The binder covers a surface of a bacterial DUF2917 domain-containing protein where an exposed β-strand runs beside a group of helices. The strand offers backbone hydrogen bonds, and around it lie aromatic side chains and several arginines.

The target sequence is: MTTTPAAPQLSRHLPNGVSLAVYDRSKKLAGDRWLVRLQCEVEVQVGDEFWLQAGPMEAGLGARIREKIGNILRYHVDQQRTFVAEADRPTVVAGLLHGIEASTLPYFEAPRFPAGLFARRFAECKAQCLAEDRDRAADLAAAAEDDGPADFSHCFTD

The starting design is an 88-residue minibinder: GRVRFEQRFEDGDITVVVRVRDNGELVISLDPGNASPEQRRAFLRNLRERLEAVPPEFLSPAQREEVALFLSYNLGGDQDAITRLLQQ

In silico complex, binder last:
């Protein structure tokens, strides 16, 4: 058709299961000046092995956490330089990409990076579930004290 | 997406923006500018204290460690220290 998504500057499937794509998200600022921005998008498929690492948990809570995490863990980082002259843009892009390949890729390649990412996301989602439970309990307590002002008299006689 | 927390950390030429989206996803933007290796090390020496100043309800300890690990690697290049932290 007539529209094609921009190709990534770099795409890798790493031995530890991480998928990495690097996109040029640069934009013109003013005149011949640019924000040069390379965005690293990291994805890890959430297989059964991660849920085994999480261990047993109460079934209702477990289902809620699975719903929040889904099947894919995502991680985003940007490398950027601002106020780059147009003439310098290709050199700056190449430099940032080289830095990603030399310094950022080994970080994503670490054998335990996927497990660490899962553990951090799991803890966050669990905390969200517990916070939602506290908020719901508070709302129900407030409604019980107030004896519920739900408007049941909204009908008009016709 | 929507961002529930954003904090900018600046020192000399270096700018880091840490964002947390409504769904808990962490986004780190690094602009090292023209910072020398010494300036990068100075930024990292102060980083832990600056991250700890953010209330934990906005940036959890796990998220702080992720930011510190990413920046230590990308500014400092100490691969062995990063590997040890990731294996915890």
């Amino acid at each position: 058709m007539t529209t094609t998504p921009a190709a990534p500057q770099l795409s890798r499937h790493l031995p530890n299961g991480v998928s990495l794509a690097v996109y040029d998200r640069s934009k013109k600022l003013a005149g011949d000046r640019w924000l040069v921005r390379l965005q690293c998008e990291v994805e890890v498929q959430v297989g059964d092995e991660f849920w085994l690492q999480a261990g047993p948990m109460e079934a209702g809570l477990g289902a809620r956490i699975r719903e929040k995490i889904g099947n894919i863990l995502r991680y985003h980082v940007d490398q950027q330089r601002t106020f780059v002259a147009e003439a310098d843009r290709p050199t700056v892009v190449a430099g940032l990409l080289h830095g990603i390949e030399a310094s950022t890729l080994p970080y994503f390649e670490a054998p335990r990076f996927p497990a660490g990412l899962f553990a951090r996301r799991f803890a966050e989602c669990k905390a969200q579930c517990l916070a939602e439970d506290r908020d719901r309990a508070a709302d129900l307590a407030a409604a019980a004290e107030d004896d519920g002002p739900a408007d049941f008299s909204h009908c008009f006689t016709d | 997406g929507r961002v529930r927390f954003e904090q900018r950390f600046e020192d000399g030429d270096i700018t880091v923006v840490v964002r947390v989206r409504d769904n808990g996803e962490l986004v780190i933007s690094l602009d090292p500018g023209n910072a020398s290796p010494e300036q990068r090390r100075a930024f990292l020496r102060n980083l832990r204290e600056r991250l700890e100043a953010v209330p934990p309800e906005f940036l959890s300890p796990a998220q702080r460690e992720e930011v510190a690990l990413f920046l230590s690697y990308n500014l400092g290049g100490d691969q062995d220290a990063i590997t040890r932290l990731l294996q915890q």

Every structure and binding outcome described here is predicted by computation, not measured.

At the start, binder I28 and L30, in strand 3, pair their backbones with target H76, D78 and Q80. In the binder's helix 2, A62 and E66 lie against target R120, while L69, F70 and Y73 gather around target Y107. Each mutant alters the running best binder, and its substitutions are carried forward only if it replaces that design.

## Mutant 1: P32E

P32E replaces a proline in the loop after strand 3 that grazes target Q80 and R81. The calculation strongly favors this mutant, which becomes the running best. The glutamate only brushes target Q79, Q80 and R81, so direct contacts do not explain the gain. Its negative charge may attract R81 from a distance, and losing the proline ring may free the backbone.

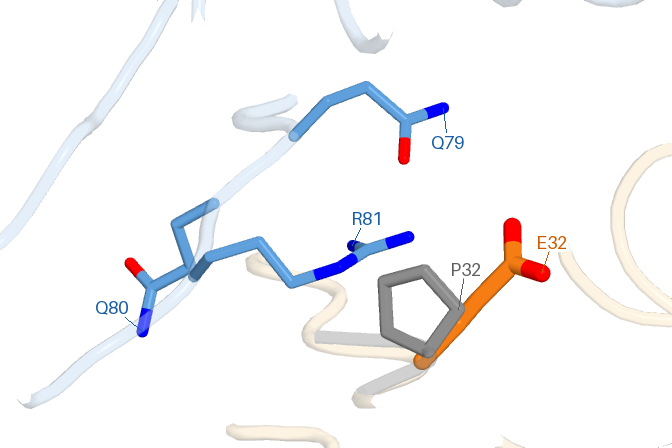
P32E is shown near target Q79, Q80 and R81, with the old side chain gray, the new one orange and the target residues blue. The close-ups each come from a single predicted structure, whose polar contacts are dashed; the text follows the consensus of the predictions, so the two can differ.

## Mutant 2: E32P and Q87N

E32P returns proline to the loop beside target R81, and Q87N shortens a helix 3 residue in slight contact with target R112. By the model, the pair is far less likely to bind. P32 rests on target R81, while N87 stays marginal. Given the first mutant, the proline is the probable cause.

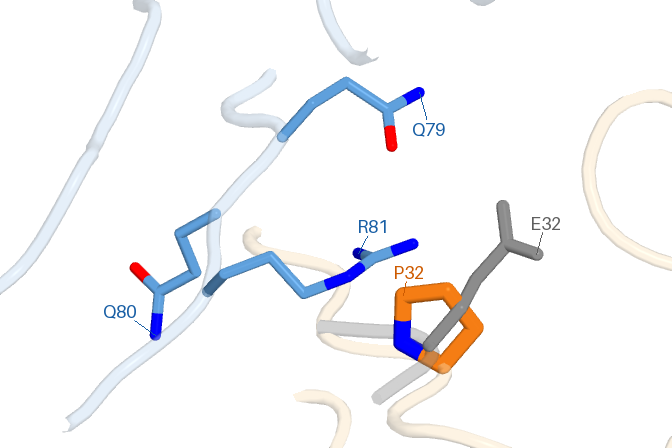
E32P is shown beside target Q79, Q80 and R81.

## Mutant 3: S29R and Q87N

Q87N now accompanies S29R, which replaces a strand 3 serine hydrogen-bonded to target D78. This mutant is favored by the calculation, and both substitutions enter the running best. R29 forms a salt bridge with D78 and reaches across to target Q80 and R37, despite the latter's like charge. Binder E25 also gains a hydrogen bond to target H76. Since N87 still hardly meets target R112, the arginine seems the likelier contributor, although it is not tested alone.

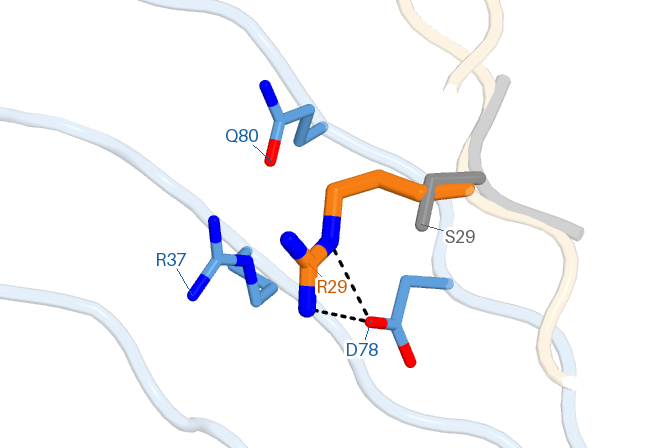
S29R is shown with target R37, D78 and Q80.

## Mutant 4: D31A and E65D

D31A removes a strand 3 carboxylate beside target Q80, and E65D shortens a helix 2 residue lying against target R120. The model makes binding much less likely, so neither is kept. A31 still touches Q80, but D65 has no steady partner, and binder G33 loses a backbone hydrogen bond to target R81 as E32 gains one. Losing negative charge near R81 may matter, but the two effects cannot be separated.

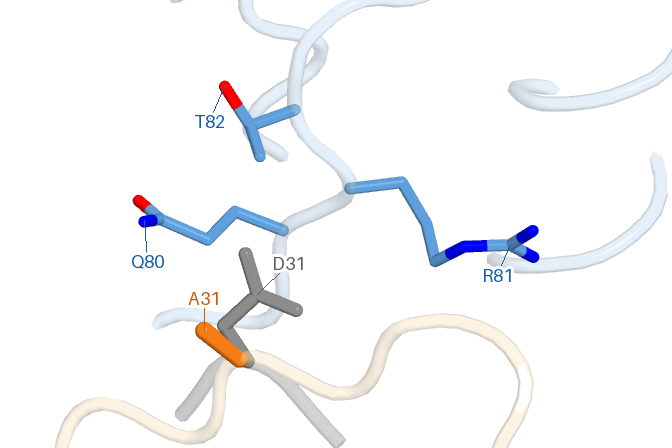
D31A appears alongside target Q80, R81 and T82.

## Mutant 5: I28N

I28N puts a polar side chain on a strand 3 residue whose backbone pairs with target H76 and D78. The calculation strongly disfavors it. The pairing survives, but binder E25 loses its bond to H76 and binder L69 leaves target Y107. Isoleucine suits β-strands and hydrophobic interiors better than asparagine does, so it probably helps hold strand and helix in position.

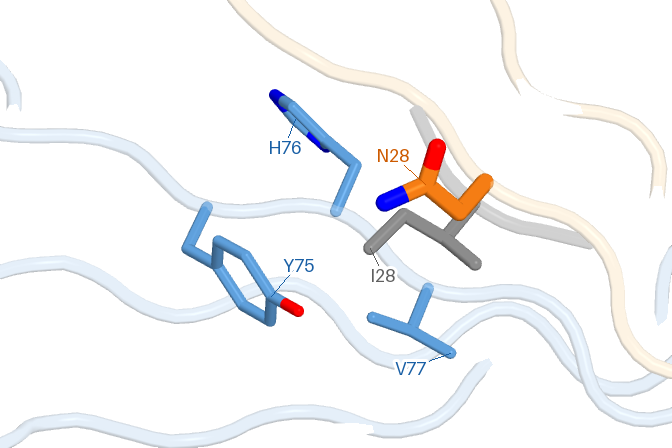
I28N is shown opposite target Y75, H76 and V77.

## Mutant 6: R21V and R29Y

R21V changes a strand 2 residue that skims target H76, while R29Y replaces the arginine bridging to target D78. Together they leave the design far less likely to bind, by the model. V21 makes no lasting contact. Y29 lies against target R37 and D78 but lacks the salt bridge and the contact with target Q80. Those losses are a plausible cause, though R21V may contribute.

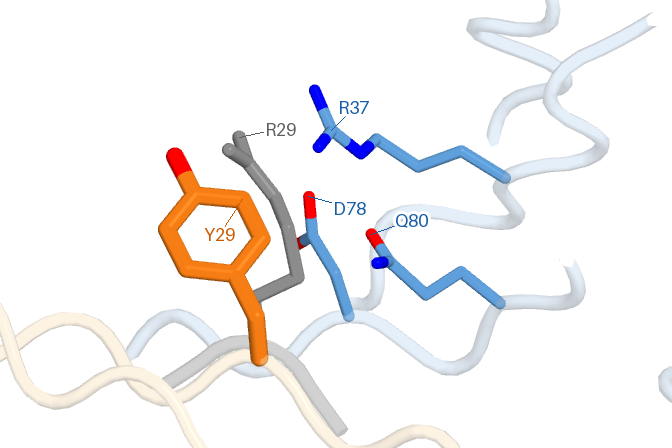
R29Y is drawn with target R37, D78 and Q80.

## Mutant 7: E25I

E25I replaces a strand 3 glutamate that forms a salt bridge with target R74 and a hydrogen bond with target H76. The predicted outcome is essentially unchanged, and the running best keeps E25. Isoleucine nestles against both target residues, suggesting that nonpolar contact can stand in for these polar bonds.

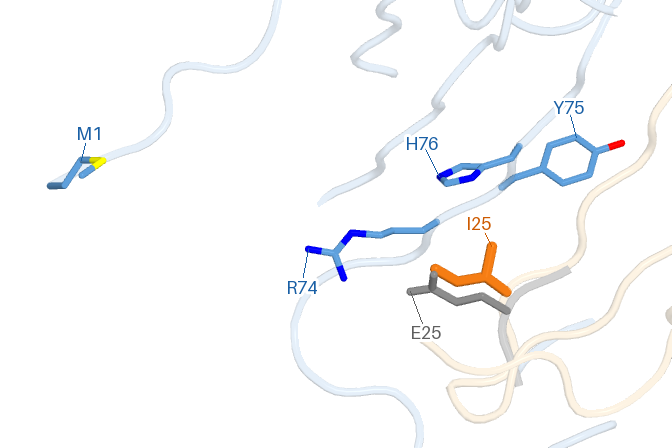
E25I is shown with target M1, R74, Y75 and H76.

## Mutant 8: D31T and E66F

D31T alters the aspartate beside target Q80. E66F replaces a helix 2 glutamate that touches target Y75 and forms a salt bridge with target R120. The combination is heavily disfavored by the calculation. T31 hydrogen-bonds to Q80, F66 meets target Y75, V77 and Y107, and the binder shifts on the target. The new aromatic contacts may fail to repay the lost salt bridge, but this mutant, like mutant 4, also gives up D31.

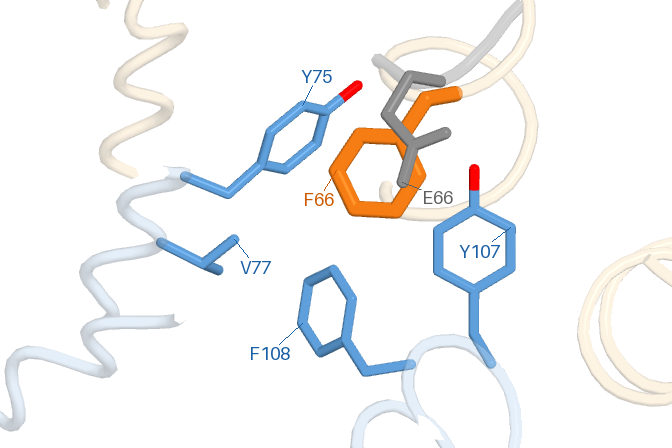
E66F is shown with target Y75, V77, Y107 and F108, with the old binder laid onto the new pose.

## Mutant 9: L26F

L26F enlarges a strand 3 leucine that only grazes target H76. Binding becomes less likely, by the model. F26 nevertheless contacts target Y75 and R120 and pairs its backbone with H76. These additions do not explain the decline; perhaps the ring crowds its neighbors.

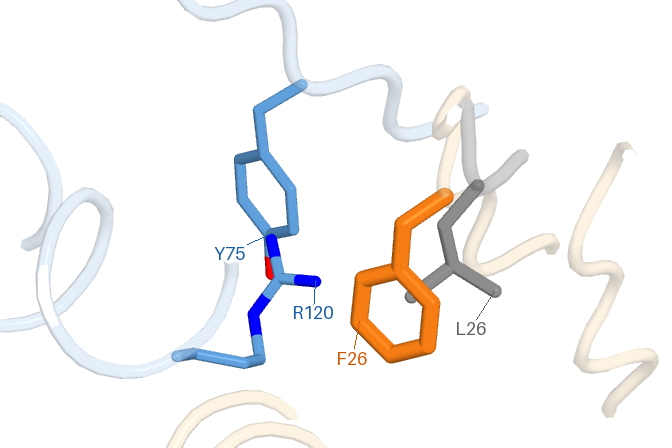
L26F appears with target Y75 and R120.

## Mutant 10: E32G and A62R

E32G removes the loop side chain near target R81, and A62R lengthens the helix 2 alanine resting on target R120. The calculation disfavors this mutant by a wide margin. G32 scarcely touches the target, R62 remains against R120, and binder R29 loses contact with target R37. Either losing the glutamate or bringing two positive charges together could be responsible.

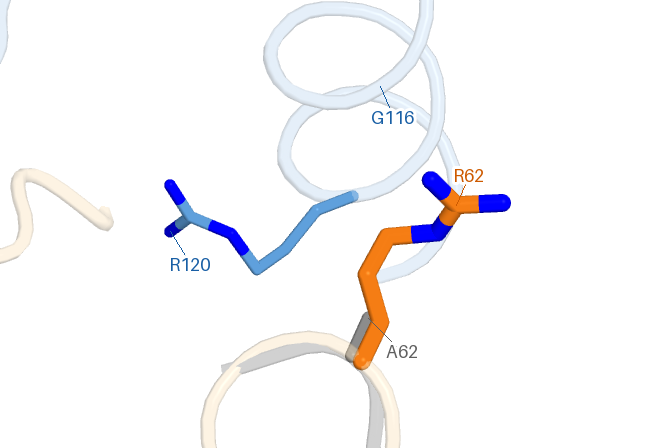
A62R is shown near target G116 and R120, with the old binder superimposed on the new pose.

## Mutant 11: V27E and F70M

V27E changes a strand 3 valine lying on target H76. F70M replaces the helix 2 ring that contacts target Y75, V77, T104 and Y107. The model finds this mutant less likely to bind. E27 still meets H76 but sits near the like charge of target D78, while M70 exchanges target T104 for F108. Charge repulsion and the loss of a rigid ring are both reasonable explanations.

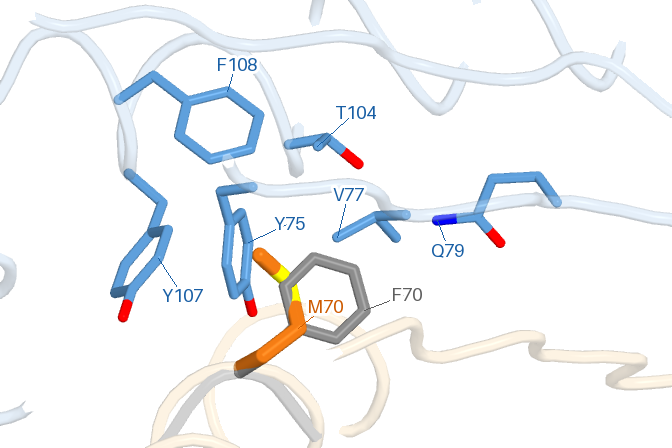
F70M is shown among target Y75, V77, Q79, T104, Y107 and F108.

## Mutant 12: E32N

E32N puts a neutral amide in place of the glutamate that brushes target Q79, Q80 and R81. It is disfavored by the calculation. Although N32 gains a hydrogen bond to R81, glutamate remains preferred, which fits the idea that negative charge helps this loop.

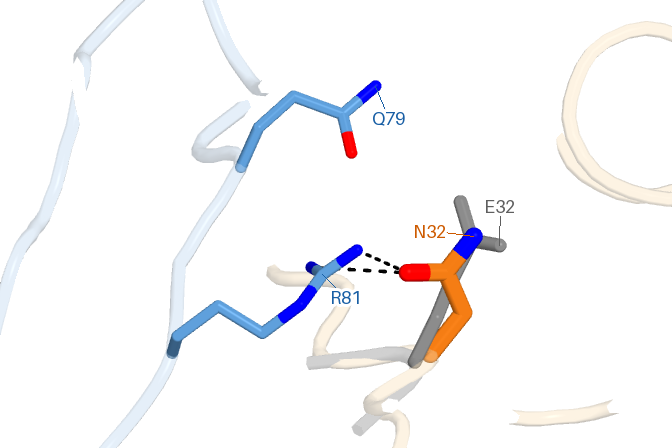
E32N is drawn beside target Q79 and R81.

## Mutant 13: R29E and N87Q

R29E reverses the charge lying across target R37, D78 and Q80, and N87Q restores glutamine at the fringe near target R112. By the model, the result is less likely to bind. E29 forms a salt bridge with R37 but approaches the negative D78 and no longer reaches Q80; binder Q87 remains peripheral. Pairing with D78 while touching Q80 appears the more useful arrangement, though position 29 never changes alone.

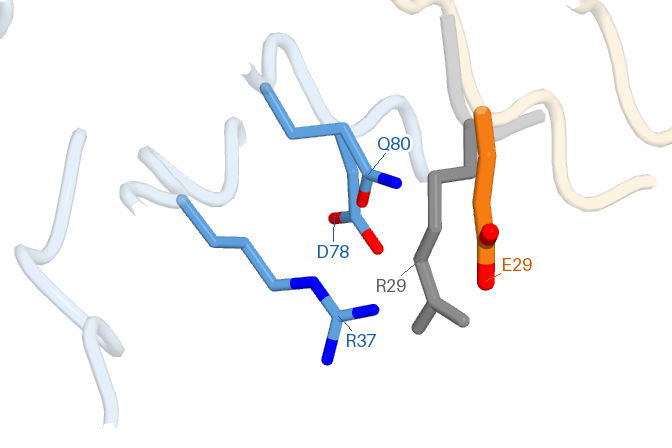
R29E appears with target R37, D78 and Q80.

## Mutant 14: Q79K

Q79K changes the binder's own Q79, a helix 3 residue without a steady target partner. The mutant is about as likely to bind as before, by the model, and is not carried forward. K79 hydrogen-bonds to target S103, but such a bond may gain little over bonding to water.

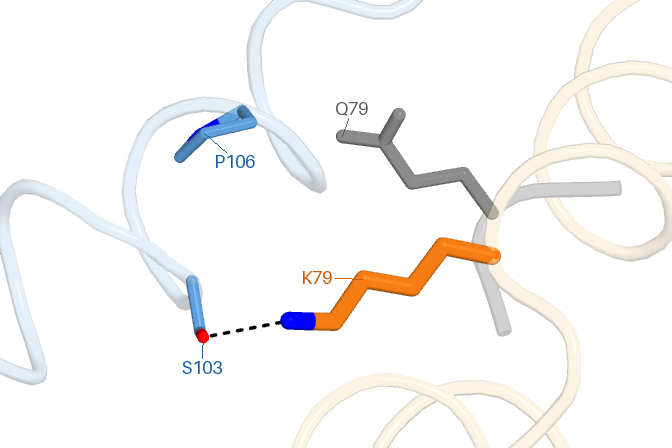
Binder Q79K is shown near target S103 and P106.

## Mutant 15: E65R

E65R reverses the charge of the helix 2 glutamate lying against target R120. The calculation favors it, and it joins the running best. R65 itself has no persistent target contact. Elsewhere, binder N23 and N74 gain hydrogen bonds to target Q128 and Q79, respectively, and binder I28 meets target V77, while some contacts with target Y75 and H76 disappear. The benefit may be indirect, through a small adjustment in how the binder sits.

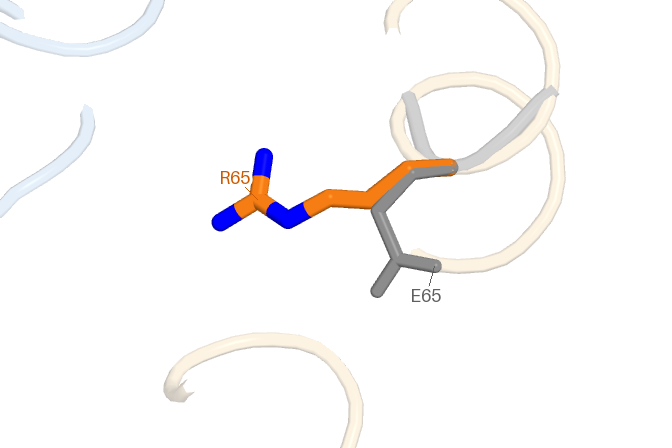
E65R is shown with the old binder laid onto the new pose and no target residue close enough to draw.

## Mutant 16: F70Y

F70Y adds a hydroxyl to the ring seated on target V77 and Y107. This makes binding far less likely, by the model. Y70 keeps both contacts and hydrogen-bonds to target Q79, but binder N74 no longer fits against target S103 and T104, nor binder E66 against Y107. Accommodating the hydroxyl probably disturbs the seating of helix 2.

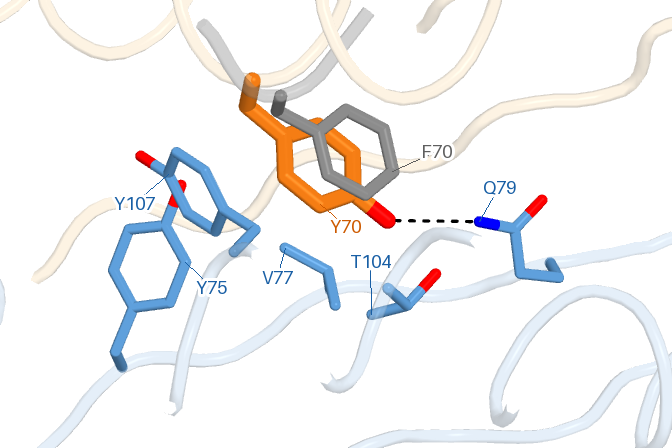
F70Y is drawn among target Y75, V77, Q79, T104 and Y107.

## Mutant 17: A62G

A62G removes the methyl group that rests on target R120. The mutant is strongly disfavored by the calculation. G62 hardly reaches R120, binder E66 loses its hold on target Y107, and binder N23 loses its bond to target Q128. Glycine likely both gives up a close fit and loosens the helix.

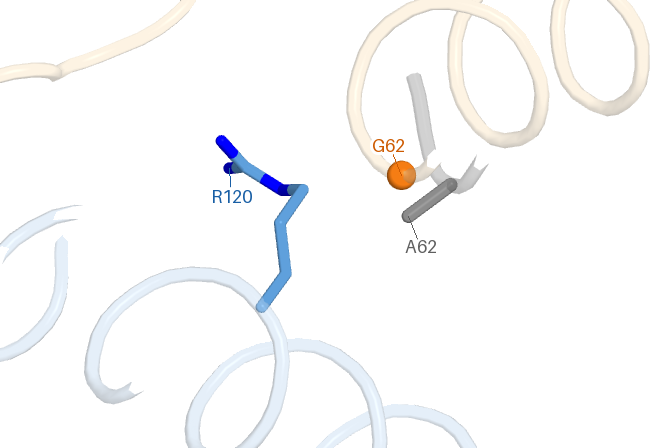
A62G is shown beside target R120.

## What the target wants

The best design overall is mutant 15, which carries S29R, P32E, E65R and Q87N. By the model, it is far more likely to bind than the starting design, and its interface is predicted with confidence.

Its sequence is: GRVRFEQRFEDGDITVVVRVRDNGELVIRLDEGNASPEQRRAFLRNLRERLEAVPPEFLSPAQRREVALFLSYNLGGDQDAITRLLNQ

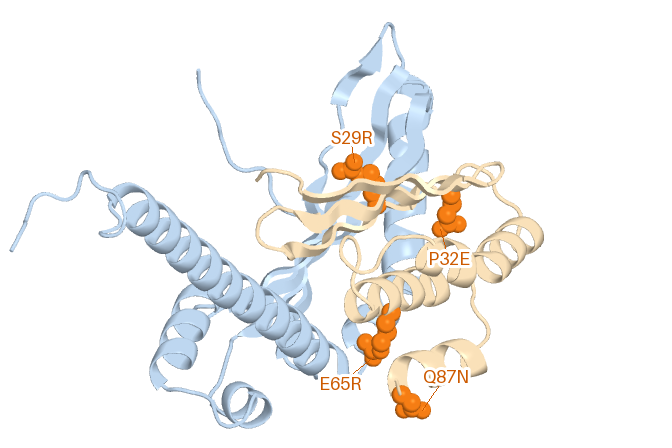
The final complex is shown with the target pale blue, the binder pale orange and the side chains that differ from the start as orange spheres.

The predictions favor a binder strand that pairs through positions 28 and 30 with target D78 and Q80. Along it they prefer a hydrophobic isoleucine at 28 and, apparently, an arginine at 29 to reach D78. Glutamate is the best residue tried at 32, near target R81. The case for aspartate at 31 rests only on double mutants, and position 25 accepts glutamate or isoleucine.

On helix 2, they favor alanine at 62 and probably glutamate at 66 against target R120, with phenylalanine at 70 on target V77 and Y107. Binder Y73 and N74 extend this patch but are never varied. Arginine at 65 is favored without a steady contact of its own.

The predictions argue against proline at 32, asparagine at 28, a bulky ring at 26, glycine at 62 and a hydroxyl on the ring at 70, and less certainly against acidic side chains next to target D78. On this surface, an added hydrogen bond or contact is not enough by itself to improve predicted binding; it has to be weighed against what the rest of the interface gives up.